Target, an IrrE N-terminal-like domain-containing protein: MITQEFIIDRRYWKVYVYYDVTSKNATEIVTKLHEIGLPRSYIASAYATLNSNKLNQGLTQTNNRYKTSVIVFTKTSNASQFINSFVHEIGHLSNHIAVTYNLDLNGEEVQYIAGDIAQQMFKRCHTLMCDYCREY

Starting minibinder, 86 residues: MVIKSFLNGKMTDEERKALQRKVEAQVKNYPAVKAALKEMGLTVEEAAIMVFVSEQETDDPDEPIYAIVILIQPLDEDEDGFSDSN

The binder's strands lie against two target helices, one carrying Lys24, Thr27, Val30 and His34, the other Arg40, Ile43 and Tyr47. Its C-terminal tail runs past target Tyr42, pairs with the backbone around Thr62 and reaches His92 and His96. All structures and outcomes here are model predictions, untested by experiment.

The baseline is the best design so far, and changes carry forward only where stated. All changes are to the binder.

## Variant 1: positions 67, 75, 79

Alanine 67 to leucine, leucine 75 to serine and glutamate 79 to alanine give about equal predicted affinity. Leu67 only grazes target Thr27, as alanine does, and Ser75 gives up a marginal contact with target Arg40. Hydrogen bonds from position 79 to target Ser41 and from Ser54 to target Tyr47 disappear, apparently at little cost.

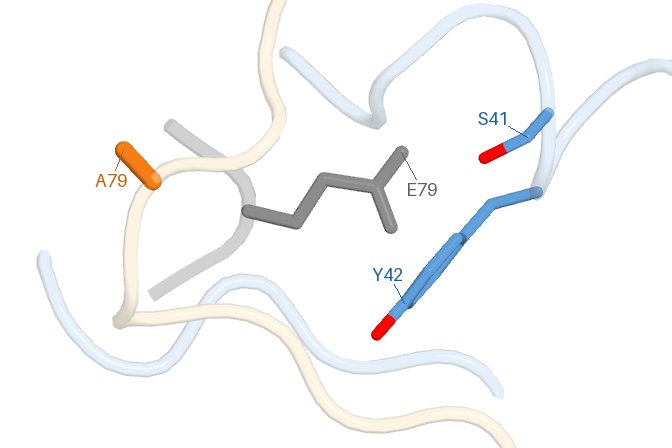
Glutamate 79 to alanine near target Ser41 and Tyr42, with the old side chain gray, the new one orange and target residues blue. Only one of the repeated predictions is pictured each time, with dashes for its possible hydrogen bonds; the text counts only contacts that most of the models share.

## Variant 2: positions 69, 82

In predicted binding, the variant with valine 69 to glutamine and phenylalanine 82 to methionine is severely impaired. It has no reliable placement on the target. In the baseline, Val69 rests on target Thr27, and Phe82 sits among target Leu38, Pro39, Tyr42 and Asn63. A longer polar group at 69 or the loss of the ring could be responsible.

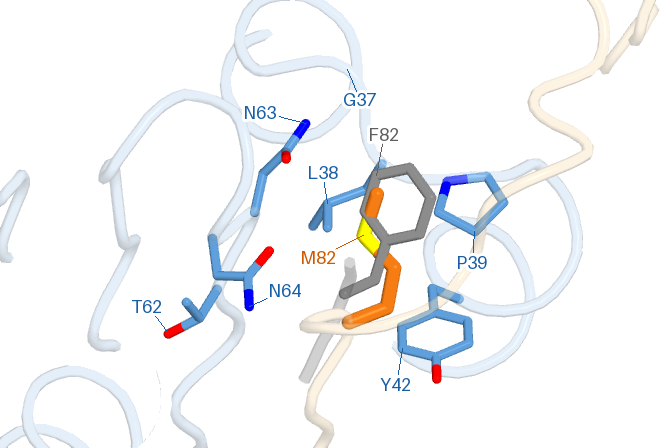
Phenylalanine 82 to methionine, with target Leu38, Pro39, Tyr42 and Asn63.

## Variant 3: positions 72, 78, 83

Once isoleucine 72 to glutamate, aspartate 78 to glutamate and serine 83 to alanine are made, the modelled interaction is badly undermined. The docking becomes uncertain. Alanine lacks the hydroxyl that Ser83 offers target Asn64, while the longer acid at 78 may disturb a salt bridge with target Arg65. Ile72 hardly meets the target, so a charge there might instead trouble the binder's fold.

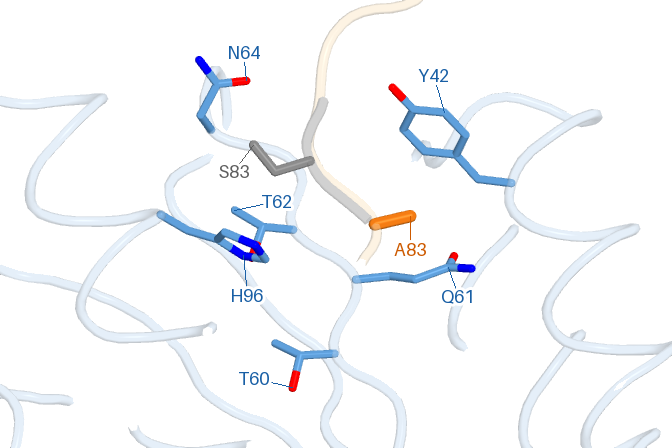
Serine 83 to alanine, with target Thr62, Asn64 and His96.

## Variant 4: positions 50, 81

Between the baseline and the variant with methionine 50 to leucine and glycine 81 to phenylalanine, the better predicted binder is the baseline. Leu50 keeps methionine's contacts with target Arg40 and Ile43. Phe81, however, takes over Phe82's place beside target Leu38 and Pro39, and Asp80 inherits the glycine's backbone bond to target Asn64. The tail slips by one residue, which may explain the loss.

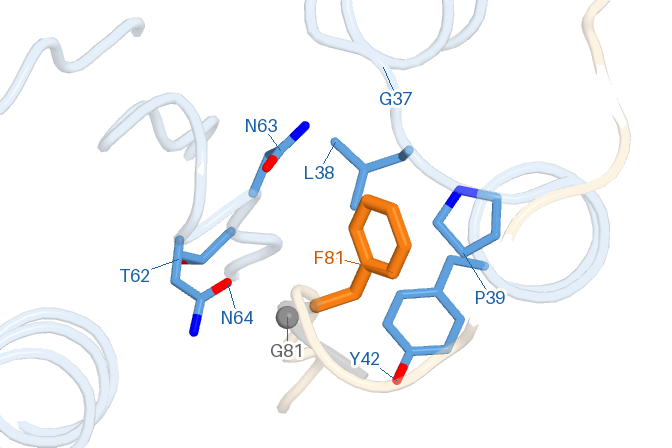
Glycine 81 to phenylalanine, with target Leu38, Pro39, Tyr42 and Asn63.

## Variant 5: positions 73, 85

Glutamine 73 to arginine with serine 85 to leucine gives a loss in predicted affinity. Arg73 keeps the bond to target Leu38's backbone and adds contacts with His34. Leu85 trades a hydrogen bond to target His96 for packing. Meanwhile, Leu71 leaves target Val30 and Ser83 loses its bond to target Asn64, which may outweigh the additions.

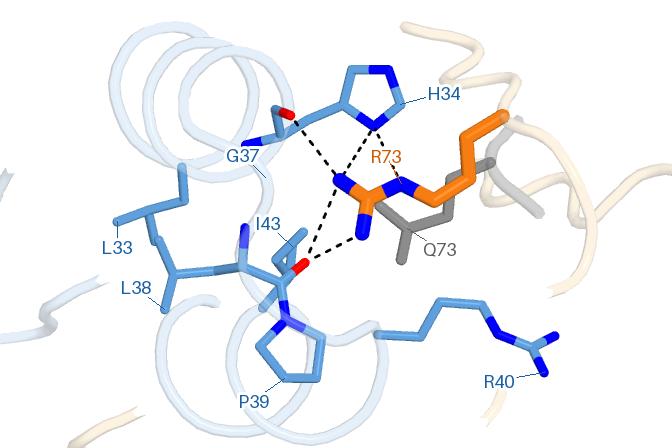
Glutamine 73 to arginine, with target His34 and Leu38.

## Variant 6: positions 54, 81, 85

With serine 54 to asparagine, glycine 81 to aspartate and serine 85 to isoleucine, predicted binding is improved. Ser54 bonds only to target Tyr47, whereas the longer amide, both donor and acceptor, also reaches target Asn51 and the Ser23 backbone and packs against Thr27. Asp81 keeps the backbone bond to target Asn64 and lies against the oppositely charged Arg65. Ile85 stays on target His92. Any of these could contribute, and all three enter the baseline.

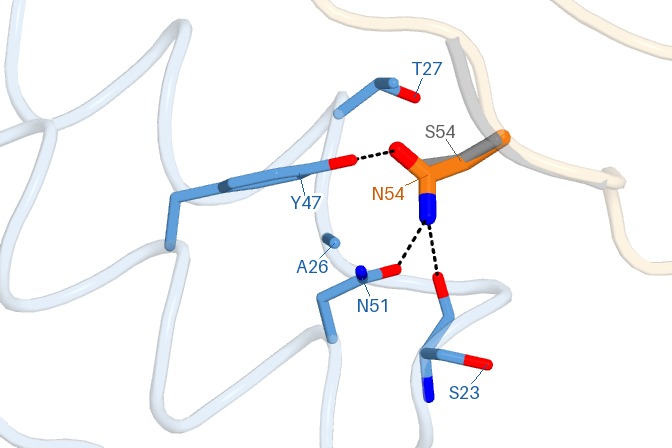
Serine 54 to asparagine, with target Ser23, Thr27, Tyr47 and Asn51.

## Variant 7: positions 20, 53, 84

Once glutamine 20 to arginine, valine 53 to proline and aspartate 84 to methionine are made, the computed interaction is greatly weakened. Position 20 remains peripheral, Met84 adds contact with target Ser45, and Pro53 gains a backbone bond to target Tyr47. Yet Asn54 loses target Tyr47 and Asn51. Proline suits strands poorly and may misdirect its neighbour.

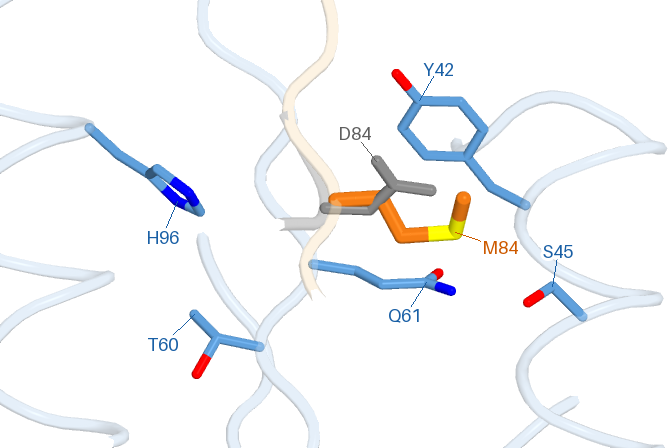
Aspartate 84 to methionine, with target Tyr42, Ser45 and Gln61.

## Variant 8: position 56

Of the baseline and the glutamine 56 to isoleucine variant, the better predicted binder is the variant. Glutamine's hydrogen bond to target Thr27 is lost, and isoleucine only brushes target Lys24 and Thr27, but binder Ala67 now packs against Thr27. The branched side chain may help seat this region, though the contacts explain little. Ile56 joins the baseline.

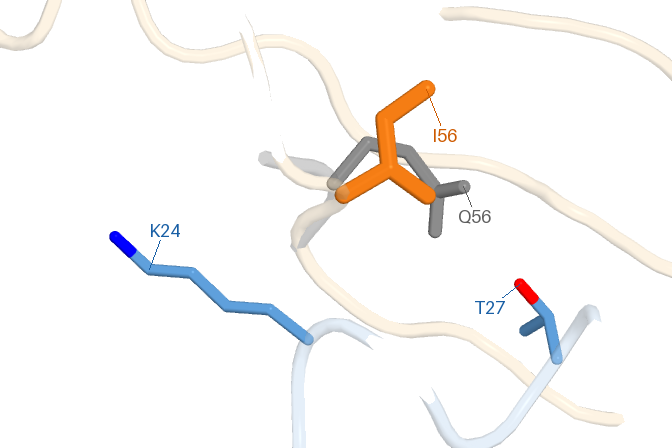
Glutamine 56 to isoleucine, with target Lys24 and Thr27.

## Variant 9: positions 53, 82

Valine 53 to leucine with phenylalanine 82 to leucine leaves predicted affinity about level. Position 53 still makes only glancing contact with target Tyr47. Leu82 retains just target Pro39 from the ring's contacts, but the tail rearranges: Ile85 covers target Leu38, and Asp84 replaces Asp81 at target Asn64 and Arg65. This alternative fit may compensate.

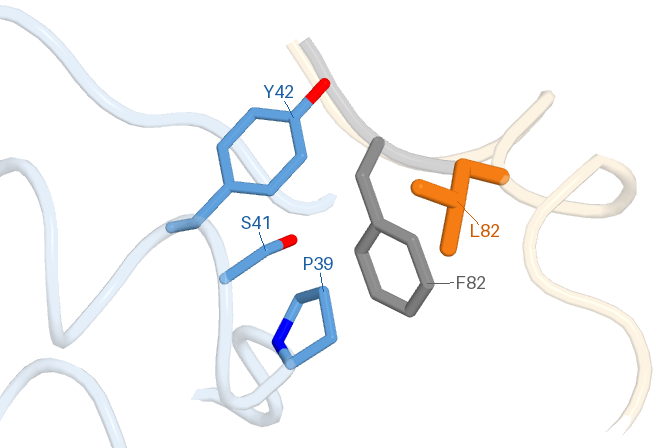
Phenylalanine 82 to leucine near target Pro39, Ser41 and Tyr42, with the old binder laid onto the new pose.

## Variant 10: positions 71, 77

In predicted binding, the variant with leucine 71 to tyrosine and glutamate 77 to tyrosine is strongly impaired. Tyr71 keeps target Val30 and His34 and adds hydrogen bonds to Thr31, while Tyr77 loses glutamate's contact with target Pro39. Binder Val2 comes off target Thr31, and Asn54 off target Ser23 and Thr27. The bulky ring at 71 may prop the sheet away from the helix.

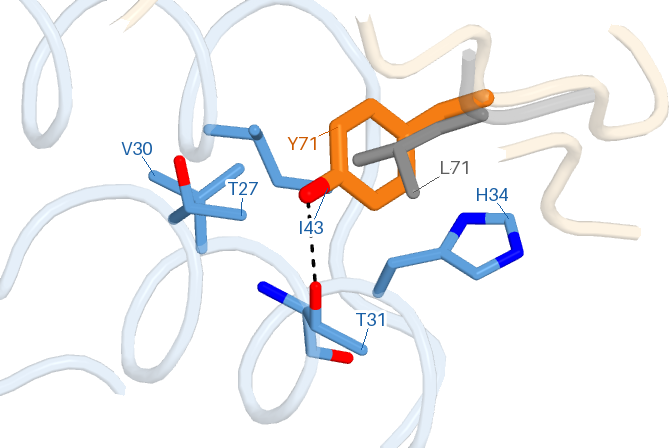
Leucine 71 to tyrosine, with target Val30, Thr31 and His34.

## Variant 11: positions 2, 24, 85

Once valine 2 to threonine, glutamate 24 to lysine and isoleucine 85 to leucine are made, the modelled interaction is essentially preserved. Thr2 sits more loosely than valine against target Thr31 and His34. Binder position 24 has no lasting target contact with either charge, and Leu85 matches isoleucine at target Thr60 and His92.

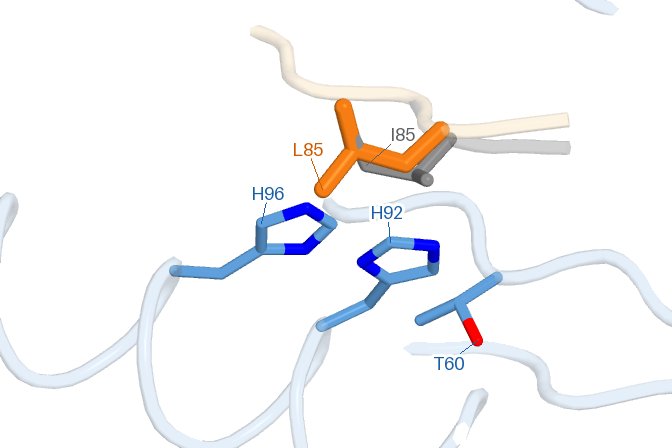
Isoleucine 85 to leucine, with target Thr60, His92 and His96.

## Variant 12: positions 54, 80

Between the baseline and the variant with asparagine 54 to tyrosine and aspartate 80 to glutamate, the better predicted binder is the baseline, by far. The variant finds no convincing pose. Asp80 scarcely meets target Asn64, so suspicion falls on Tyr54, which seems too large to reproduce the amide's bonds between target Ser23, Tyr47 and Asn51.

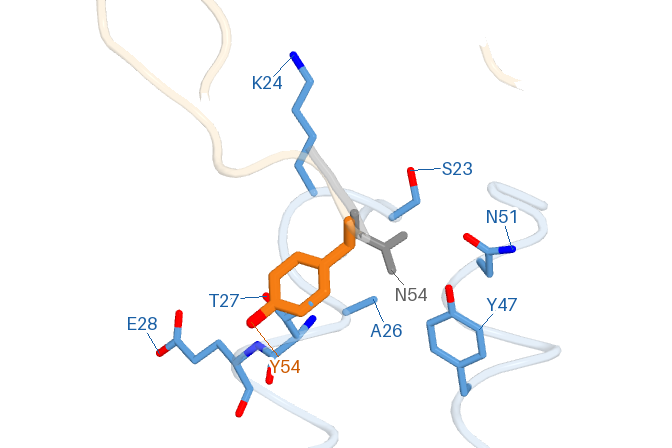
Asparagine 54 to tyrosine, laid onto the earlier design's pose, with target Ser23, Thr27, Tyr47 and Asn51.

## Variant 13: positions 52, 83, 86

Phenylalanine 52 to histidine, serine 83 to alanine and asparagine 86 to aspartate give a large loss in predicted affinity. No dependable complex emerges. Histidine is a polar substitute for a ring lying on target Val30, Ile43 and Tyr47, and Ala83 again removes the hydroxyl that bonds to target Asn64. Either could matter, while Asn86 has only slight contacts to lose.

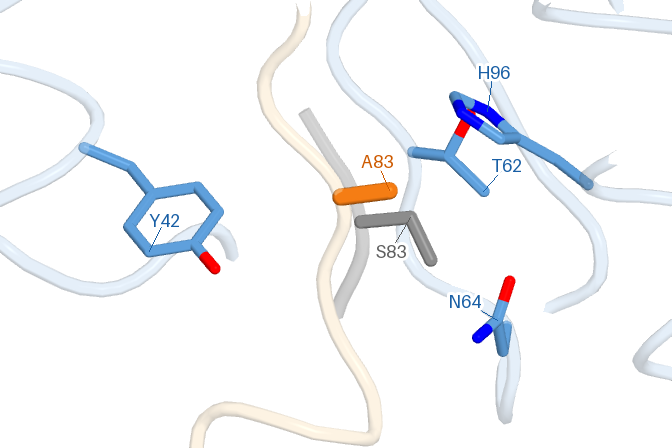
Serine 83 to alanine, with target Tyr42, Thr62, Asn64 and His96.

## Variant 14: positions 16, 48, 55

With arginine 16 to tyrosine, alanine 48 to isoleucine and glutamate 55 to glutamine, predicted binding is roughly unchanged. Position 16 stays marginal, and Ile48 meets target Arg40 as alanine does. Gln55 still lies against target Lys24 without the salt bridge, suggesting that this charge pair is dispensable.

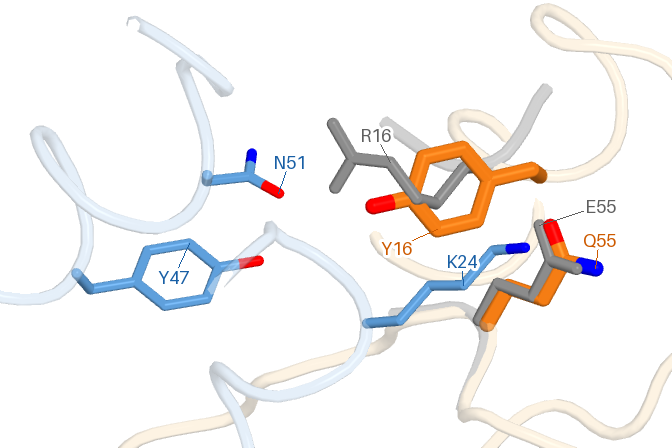
Glutamate 55 to glutamine and arginine 16 to tyrosine, with target Lys24, Tyr47 and Asn51.

## Variant 15: positions 52, 77

Once phenylalanine 52 to leucine and glutamate 77 to alanine are made, the computed interaction is weakened. Ala77 keeps the contact with target Pro39. Leu52 holds target Val30 and Tyr47 but no longer reaches Ile43, and binder Met50 shifts from target Arg40 toward Ala44 and Tyr47. Leucine probably underfills the hydrophobic space between the helices.

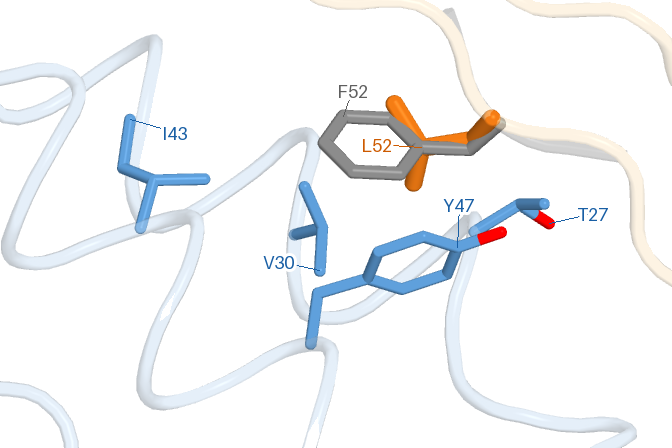
Phenylalanine 52 to leucine, with target Val30, Ile43 and Tyr47.

## Variant 16: positions 84, 85

Of the baseline and the variant with aspartate 84 to proline and isoleucine 85 to leucine, the better predicted binder is the variant. Pro84 touches the target only lightly. Position 85 moves from target Thr60 and His92 onto Tyr42 and Gln61, where aspartate previously packed, and Ser83 takes over Phe82's backbone bond to target Tyr42. Since Leu85 keeps its old place in variant 11, proline may shape the tail to redirect it. Both changes enter the baseline.

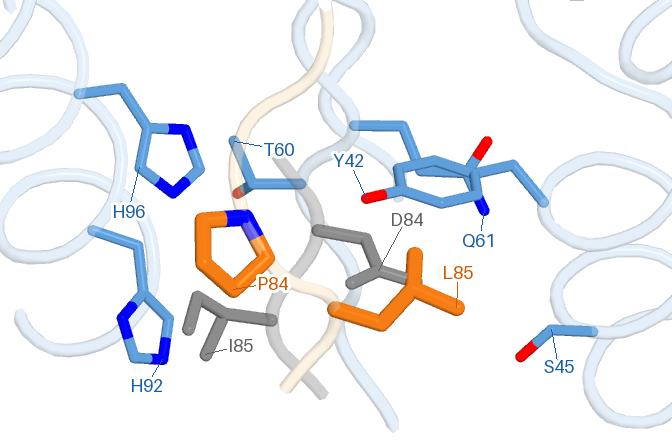
Aspartate 84 to proline and isoleucine 85 to leucine, with target Tyr42, Gln61, His92 and His96.

## Variant 17: positions 71, 73, 83

Leucine 71 to aspartate, glutamine 73 to arginine and serine 83 to aspartate give a steep loss in predicted affinity. The model cannot place the binder reliably. Charges replace the leucine on target Val30 and His34, the amide bonded to target His34 and Leu38, and the serine tucked against target Thr62 and His96. Burying any of them could be costly.

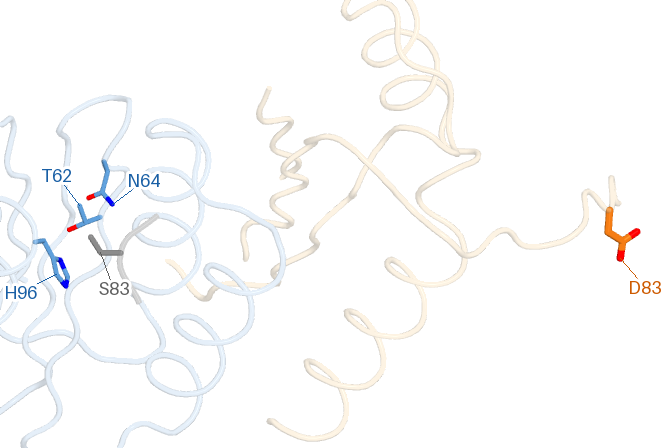
Serine 83 to aspartate, laid onto the earlier design's pose, with target Thr62, Asn64 and His96.

## Variant 18: positions 2, 54, 55

In predicted binding, the variant with valine 2 to tyrosine, asparagine 54 to tyrosine and glutamate 55 to tryptophan is severely impaired. Its position on the target is unresolved. Large rings replace the side chains meeting target Thr31, Thr27 and Lys24, so crowding along that helix is plausible. Tyr54 is shared with variant 12, which fares similarly.

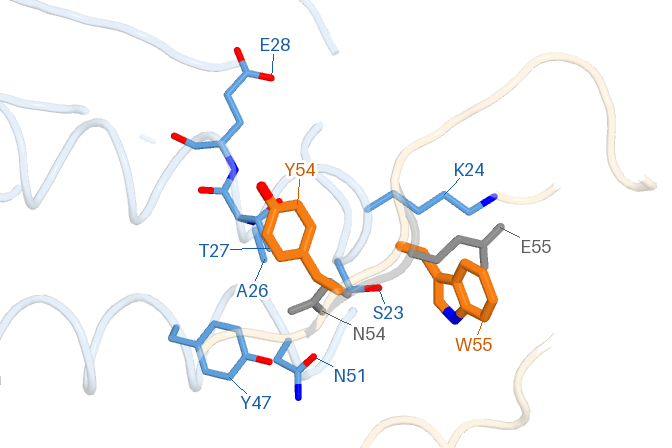
Asparagine 54 to tyrosine and glutamate 55 to tryptophan, laid onto the earlier design's pose, with target Lys24, Thr27, Tyr47 and Asn51.

## Variant 19: positions 71, 86

Once leucine 71 to phenylalanine and asparagine 86 to serine are made, the modelled interaction is greatly undermined. Ser86 keeps asparagine's contacts with target His92. Phe71 adds target Thr31 to leucine's contacts, but Val2 loses that threonine and Asn54 loses target Ser23 and Thr27. Variant 10 shows the same pattern, pointing to ring bulk at 71.

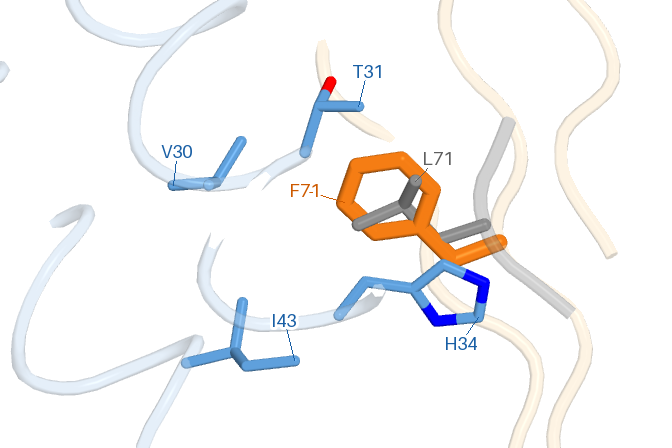
Leucine 71 to phenylalanine, with target Val30, Thr31 and His34.

## The resulting design

The best design overall is variant 16: MVIKSFLNGKMTDEERKALQRKVEAQVKNYPAVKAALKEMGLTVEEAAIMVFVNEIETDDPDEPIYAIVILIQPLDEDEDDFSPLN

It differs from the start at Asn54, Ile56, Asp81, Pro84 and Leu85. It is predicted to bind far better, with a confidently modelled interface.

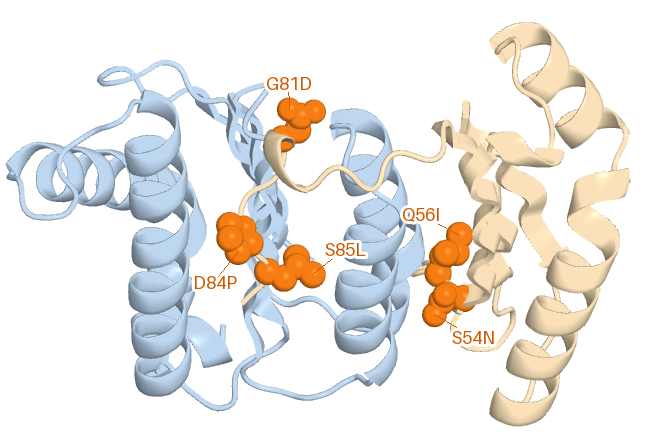
The final complex, with the target pale blue, the binder pale orange and side chains that differ from the start as orange spheres.

## What the target wants

Because most changes are tested in groups, these preferences are largely inferences. On the binder's sheet, the predictions favor phenylalanine at 52, spanning target Val30, Ile43 and Tyr47, and leucine at 71, against target Val30 and His34. They favor a compact amide at 54, linking target Ser23, Tyr47 and Asn51, with isoleucine at 56. Val69 and Gln73 are best retained.

In the tail, the predictions favor aspartate at 81 beside target Arg65, a small hydroxyl-bearing serine at 83, and proline at 84 followed by leucine on target Tyr42 and Gln61. Phe82 covers target Leu38 and Pro39, although leucine is tolerated when the tail rearranges.

The predictions disfavor aromatic rings at 54, 71 and 81, proline at 53, smaller or polar residues at 52, and charges at 71 and 83. An added contact is of little use when it displaces the binder's existing ones.